Researcher: The target is a BolA-like protein from Gammaproteobacteria. Its site combines a helical surface, a loop and an exposed strand, and the binder is a 122-residue nanobody.

Target sequence: MSPEKIREMIQSVIEDAQVKMTGEDCNFAIEVISASFEGKSPLQRHRMVNDIFKDEFASGALHALSIKTKLPE

Starting binder: EVQLVESGGGVVQPGGSLRLSCAASGFTGIIPEMYWYRQAAGIERELIASITIVGITKYVDSVKGRFTISRDNSENTMYLQMNSLRAEDTGLYYCAASTYNPETDLFHLFYWGQGTLVTVSS

The predicted pose of the binder on its target:
């Protein structure tokens, strides 16, 4: 799983997302910035991101993802 | 350190029942959603059921009506009641969980258990 693929997958679902990331292989830490998080509960934000990677966690292409969500300044 | 510990696996005859448990500890914040995955030999691991902190459940079609997921938020423990077991249910069953720390606004996807083996054979 590459950083470029992770960014592409996030942006395909959260179109305005800016993604800052660190890590490699199957363990990444990311910061996702999007107006789409406005008015969302933690559960809603979690589901928005988690649902993107369901298959990749199942296959093992992605093992761990640490995520911080922010609104645009 | 965050730990997920599965238990309750074993050998059972077709038509039998098992109840799996997954206890979560060592995390900071909340666990928004917990998951059961399973993996049969030679096959990719598959998500079979999930449950949110507010009790919303989802199942794959192959287990609907036979498996029931539940969780005890006071003990941070998830359960999978498996009824009417079939040979195709044989596999290694994994617990997974996400965490959210409201003080740091950090999500983690996922912490994984080591798995518990379920064997359905005559």

How do they fit together?

Modeller: Every structure and binding effect here is a computed estimate, presumably reasonable, but not a measurement. With each chain numbered sequentially, the binder's CDR3 pairs with the backbone of target Leu65 and Ile67 and reaches toward Pro42, His46, Asn50 and Phe57. CDR1 and CDR2 face target Leu43, His46 and Arg47. Each variant is compared with the reference, the best design so far.

Researcher: Weaker or stronger: the binder with P32A/K58D?

Modeller: Neither, by prediction. In CDR1, Pro32 rests against target His46, whereas the smaller alanine only grazes it and Leu43. In CDR2, Lys58 puts a positive charge near target Arg47, and aspartate removes that without making a lasting contact. The effects may cancel or both be small, and neither substitution is kept.

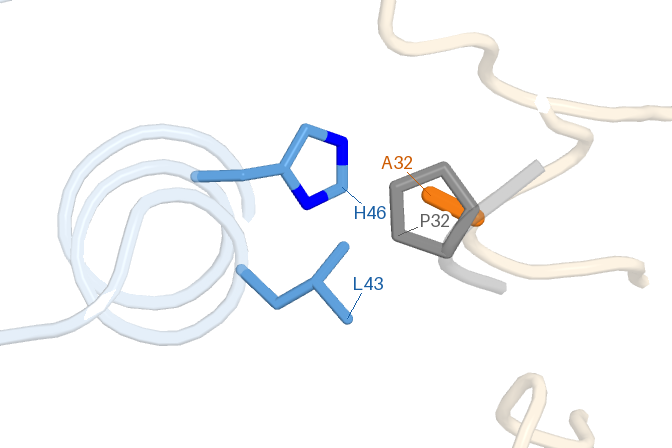
P32A beside target Leu43 and His46, with the old side chain gray, the new one orange and target residues blue. Each close-up shows one of several predicted models, with close polar atoms joined by dashes; only those that persist from model to model count as bonds in the text.

Researcher: My colleague thinks F107S binds more poorly than the reference. Is that so?

Modeller: Yes, predicted binding is far poorer. Binder Phe107 lies against target Pro42, His46 and Ile67 and shares a backbone hydrogen bond with Ile67. With serine, the binder cannot be placed reliably. A small polar side chain probably cannot replace the ring's nonpolar packing, so Phe107 stays.

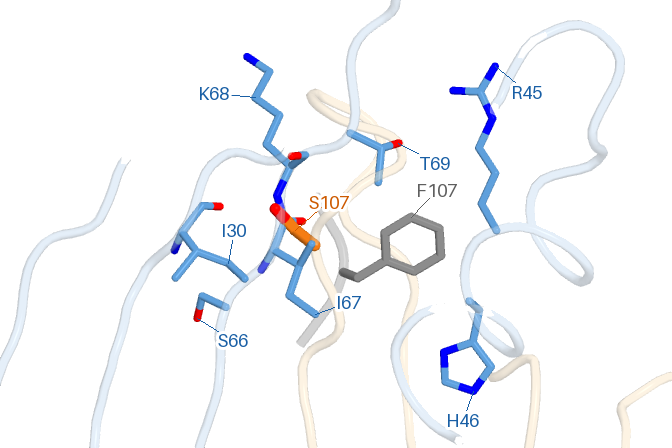
F107S laid onto the reference pose, near target Arg45, His46, Ile67 and Thr69.

Researcher: Would E33Y/V54K leave binding unaffected?

Modeller: No, it is expected to drop sharply. Binder Glu33 forms a salt bridge with target Arg47, while binder Val54 has no consistent partner. Removing an acid and adding a base may be unfavorable near that arginine, but the variant has no dependable pose and the blame cannot be divided. Both are discarded.

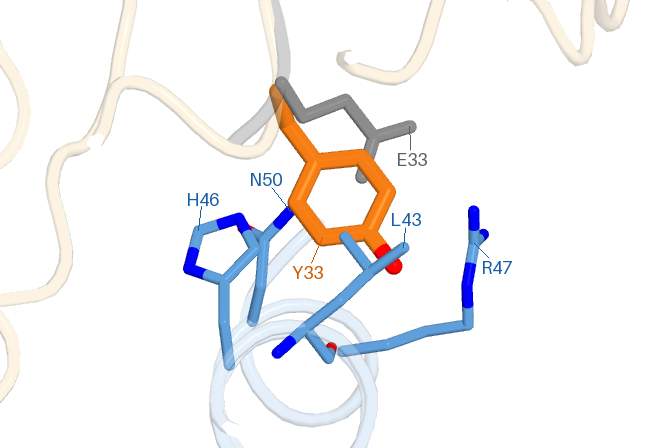
E33Y laid onto the reference pose, near target Leu43, His46, Arg47 and Asn50.

Researcher: Is the binder weaker or stronger with F107L/F110Y?

Modeller: Neither, as modelled. Binder Leu107 loses target Pro42 but keeps His46, Ile67 and the backbone bond, suggesting that leucine can do much of the ring's job. Binder Tyr110 still meets target Phe57 and hydrogen-bonds to Asn50, which phenylalanine only leans on. The reference is unchanged.

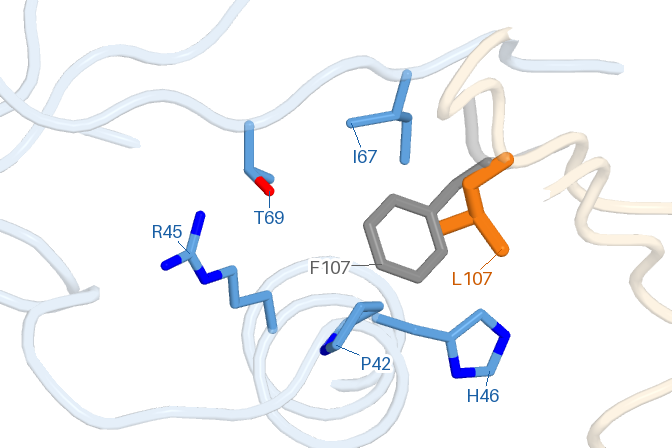
F107L among target Pro42, Arg45, His46, Ile67 and Thr69.

Researcher: My colleague expects poorer binding from F110M. What is your view?

Modeller: It is predicted to bind more strongly, and becomes the reference. Methionine keeps this CDR3 position against target Phe57 but gives up Asn50. The binder's framework Arg45 gains hydrogen bonds to the backbone of target Phe57 and Ala58, and binder Leu106 reaches target Lys68. A slimmer, flexible side chain may let its neighbors settle closer.

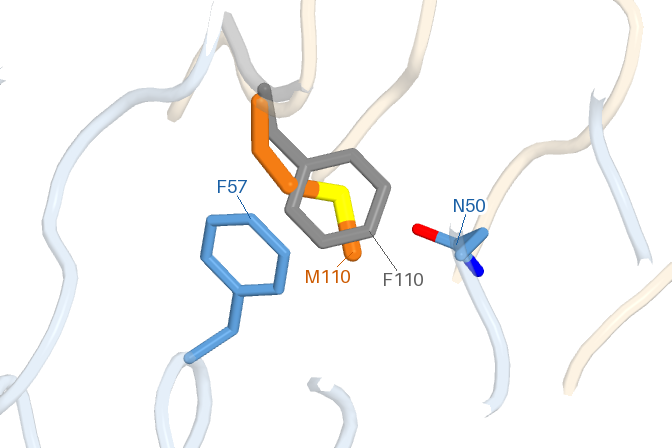
F110M beside target Asn50 and Phe57.

Researcher: Is it true that P32I/T52Y makes no difference?

Modeller: No, computed binding rises, and both substitutions are carried forward. Binder Ile32 keeps proline's contact with target His46 and adds Leu43, a natural partner for a branched hydrocarbon. Binder Thr52 only brushes target Arg47, whereas tyrosine lies against it and forms a hydrogen bond. Either change could account for the gain.

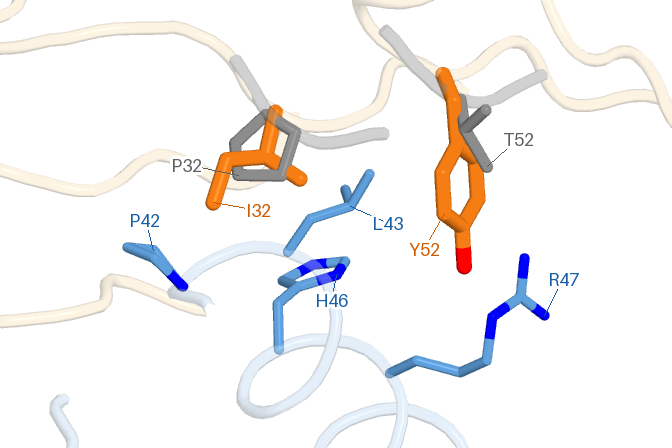
P32I/T52Y beside target Pro42, Leu43, His46 and Arg47.

Researcher: Does Y100N/H108F make the binder weaker or stronger?

Modeller: Far weaker, according to the prediction. In the reference, binder Tyr100 covers target Pro42 and binder His108 hydrogen-bonds to target Ser66. Asparagine offers less packing surface, and phenylalanine cannot make that bond. Either loss could matter, though the variant's placement is too uncertain to tell. The pair is dropped.

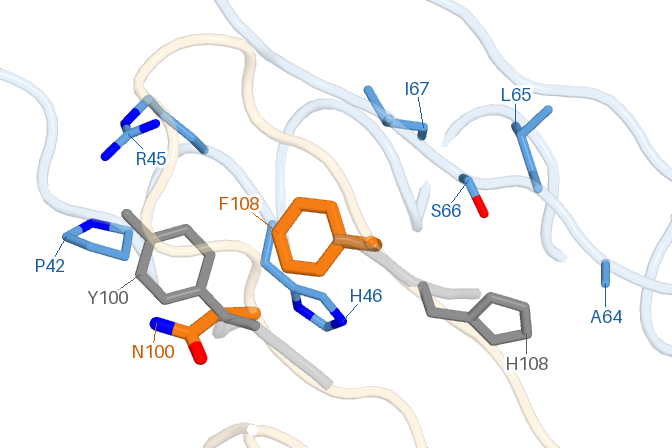
Y100N/H108F laid onto the reference pose, near target Pro42, His46, Ala64 and Ser66.

Researcher: Is my colleague right to expect I32L to bind less well?

Modeller: No, predicted binding is comparable. Leucine keeps the binder on target His46 but loses isoleucine's contact with Leu43, so that contact alone seems not to be decisive. Ile32 stays.

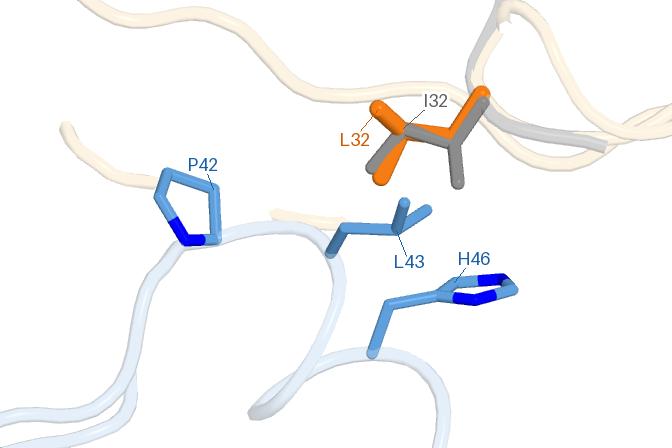
I32L beside target Pro42, Leu43 and His46.

Researcher: Would binding stay the same with Y52T/M110G?

Modeller: No, it is predicted to rise, making this the reference. Back as threonine, binder residue 52 trades target Arg47 for Leu43. Binder Gly110 loses methionine's packing and only skims target Phe57, His63 and Ala64. Meanwhile, binder Ile32 gains target Pro42, and target His46 gains a hydrogen bond with binder Tyr35 and packing from binder Leu109. Less bulk may allow closer seating, though neither substitution can take sole credit.

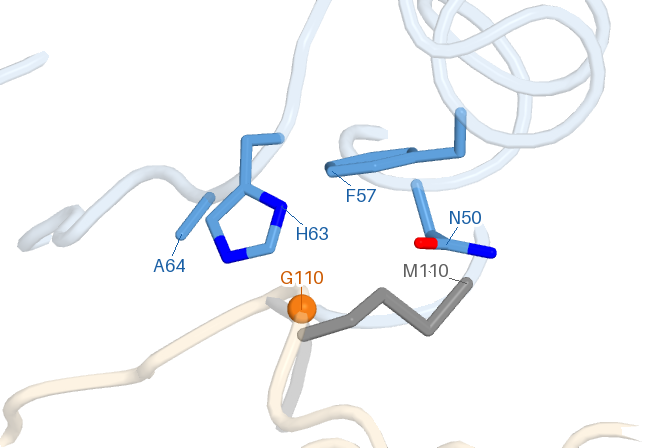
M110G beside target Asn50, Phe57, His63 and Ala64.

Researcher: Weaker or stronger with D105G/G110M?

Modeller: Neither, in the prediction. Binder Asp105 forms a salt bridge with target Arg45, while glycine merely brushes target Ile67 and Lys68. Methionine restores packing against target Phe57, and binder Glu33 forms a salt bridge with target Arg47. The gains may offset the loss, and the reference stands.

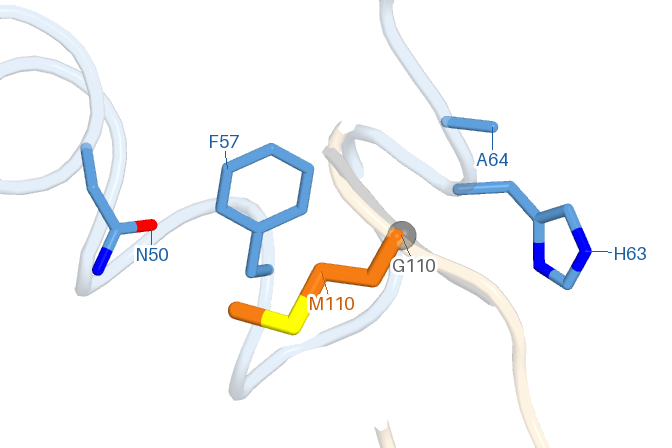
G110M beside target Asn50, Phe57, His63 and Ala64.

Researcher: My colleague suspects that L106Y weakens binding. Do you agree?

Modeller: No, modelled binding is similar. Leucine and tyrosine both lie along Ser66, Ile67 and Lys68 of the target strand, which apparently has room for either. Binder Thr104 and Asp105 gain contacts with target Lys68, while some packing against target His46 and His63 is lost. Leu106 is retained.

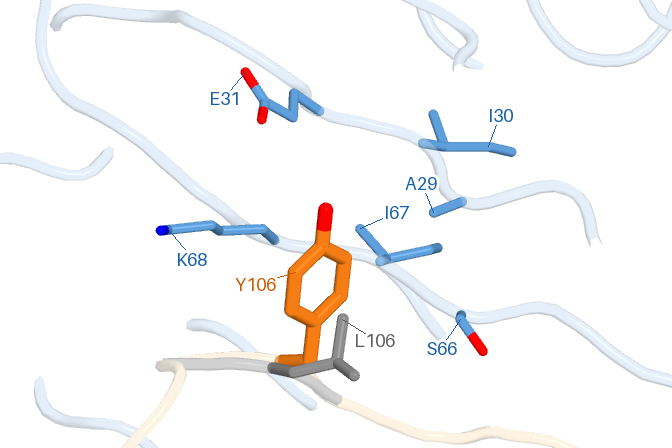
L106Y near target Glu31, Ser66, Ile67 and Lys68.

Researcher: Is it true that L109S would leave binding unaffected?

Modeller: Yes, essentially, as predicted. Binder Leu109 touches target His46, Val49, Asn50 and Phe57. Serine keeps the Phe57 contact and the backbone bond to target Leu65, and hydrogen-bonds to Asn50. That may compensate for the lost packing, even though binder Ser98 also lets go of target His46. The substitution is not adopted.

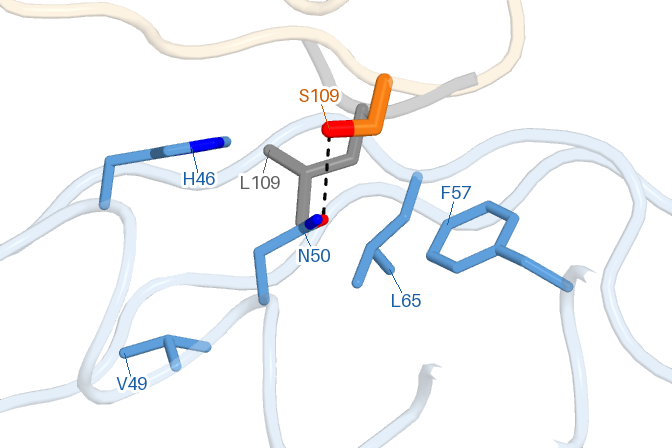
L109S among target His46, Val49, Asn50, Phe57 and Leu65.

Researcher: Which way does V54S/F107Q go, weaker or stronger?

Modeller: Much weaker, by prediction, so it is set aside. Binder residue 54 hardly reaches target Leu43 in either form. Binder Gln107 keeps target His46 and the backbone bond to Ile67, but loses the ring's contacts with Pro42, Arg45 and Thr69. Binder Asp105 loses its salt bridge too. Given the serine result, a polar residue at 107 is the likelier cause, although this pair does not isolate it.

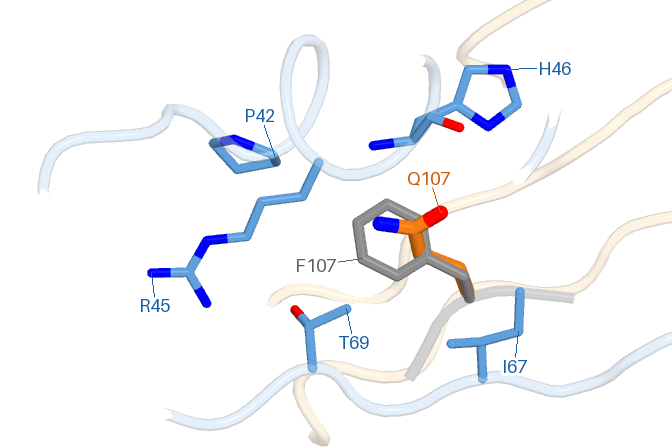
F107Q among target Pro42, Arg45, His46, Ile67 and Thr69.

Researcher: Does L106T/L109F bind more poorly, as my colleague thinks?

Modeller: No, computed binding is comparable. Binder Thr106 has only glancing contact with the target strand that leucine covers. Binder Phe109 retains target Phe57 and the Leu65 backbone bond, but loses His46, Val49 and Asn50. The contacts do not explain why this costs so little. Both leucines stay.

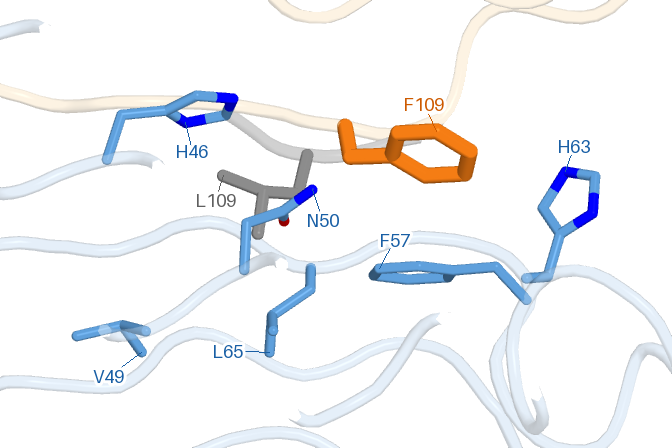
L109F near target His46, Val49, Asn50, Phe57 and Leu65.

Researcher: Would F107I/G110P leave binding as it is?

Modeller: No, a large drop is predicted, and neither is kept. Binder Ile107 holds target His46 and the Ile67 backbone bond but loses Pro42, Arg45 and Thr69. Binder Pro110 meets target Phe57 more fully than glycine does, yet hydrogen bonds from binder Tyr35 to target Asn50 and binder Ser98 to target His46 disappear. Isoleucine's branching near the backbone may fit poorly, proline may constrain the loop, or both.

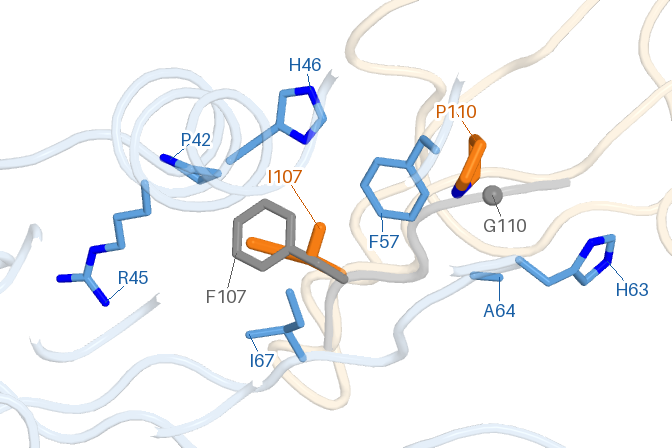
F107I/G110P near target Pro42, Arg45, His46, Phe57 and Ile67.

Researcher: Weaker or stronger: the binder with E33T?

Modeller: Weaker, as modelled. Binder Glu33 rests against target His46 in this reference, and the shorter threonine scarcely reaches His46 or Leu43. Glutamate's length probably helps, as may its charge, since it pairs with target Arg47 in several other variants. Glu33 stays.

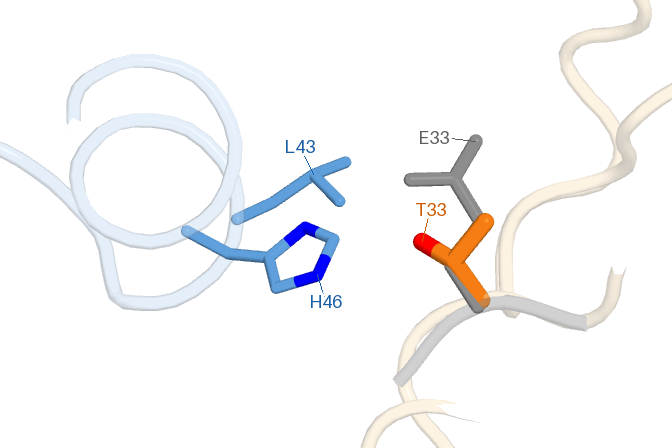
E33T beside target Leu43 and His46.

Researcher: My colleague thinks H108Y binds less well than the reference. Is that true?

Modeller: Yes, the prediction agrees with your colleague. Tyrosine replaces binder His108's hydrogen bond to target Ser66 with packing against Ala64 and Ser66. Binder Leu109 gains target Ile67, but the added packing apparently does not repay a well-placed polar bond. His108 stays.

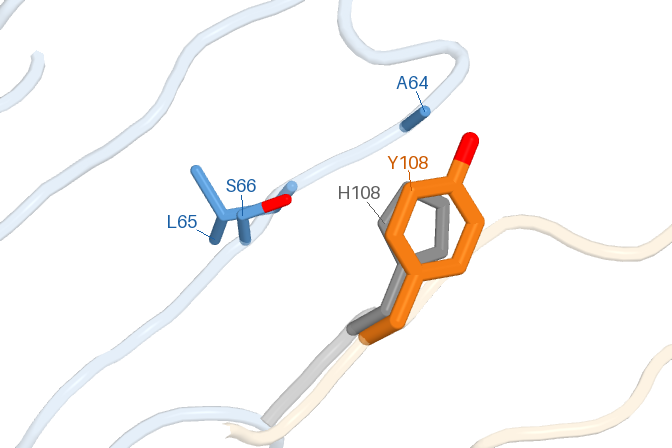
H108Y beside target Ala64, Leu65 and Ser66.

Researcher: Which design is best overall?

Modeller: The reference established by Y52T/M110G, which differs from the start by P32I/F110G. It is predicted to bind far better than the start, and its interface is modelled with confidence.

Final binder: EVQLVESGGGVVQPGGSLRLSCAASGFTGIIIEMYWYRQAAGIERELIASITIVGITKYVDSVKGRFTISRDNSENTMYLQMNSLRAEDTGLYYCAASTYNPETDLFHLGYWGQGTLVTVSS

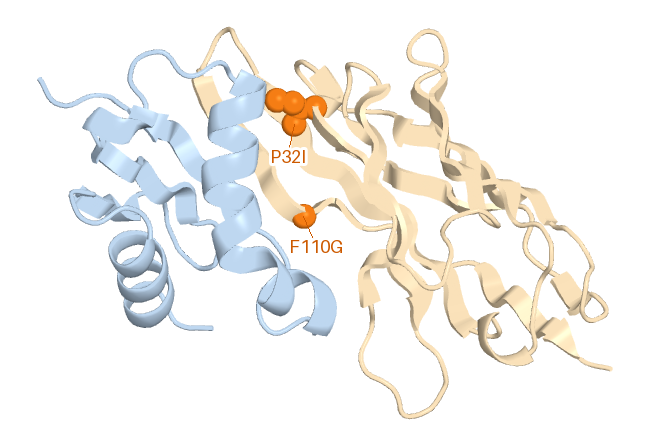
The final complex, with the target pale blue, the binder pale orange and the positions changed by P32I/F110G as orange spheres.

Researcher: What does this target want from a binder?

Modeller: The predictions favor a CDR3 that pairs with the target strand through the backbone of binder residues 107 and 109. At 107 they favor phenylalanine, spanning target Pro42, Arg45, His46 and Thr69. Leucine is tolerated in one pair, but serine fares very badly, as do pairs containing glutamine or isoleucine.

They also prefer binder His108 over tyrosine opposite target Ser66, and binder Glu33 over threonine near target His46 and Arg47. Binder Tyr100 is prudent to keep, though it is only changed in a pair. Binder Tyr35 and Ser98 hydrogen-bond to target His46, and binder Trp112 covers target Phe57 and His63, but their importance is untested.

At binder position 110, methionine is favored over phenylalanine, and glycine also suits, without a clear lead between the two. Isoleucine and leucine serve equally at 32, while 106 and 109 accept varied side chains despite their many contacts. Above all, the predictions favor preserving the nonpolar packing at 107 and avoiding small or polar residues there.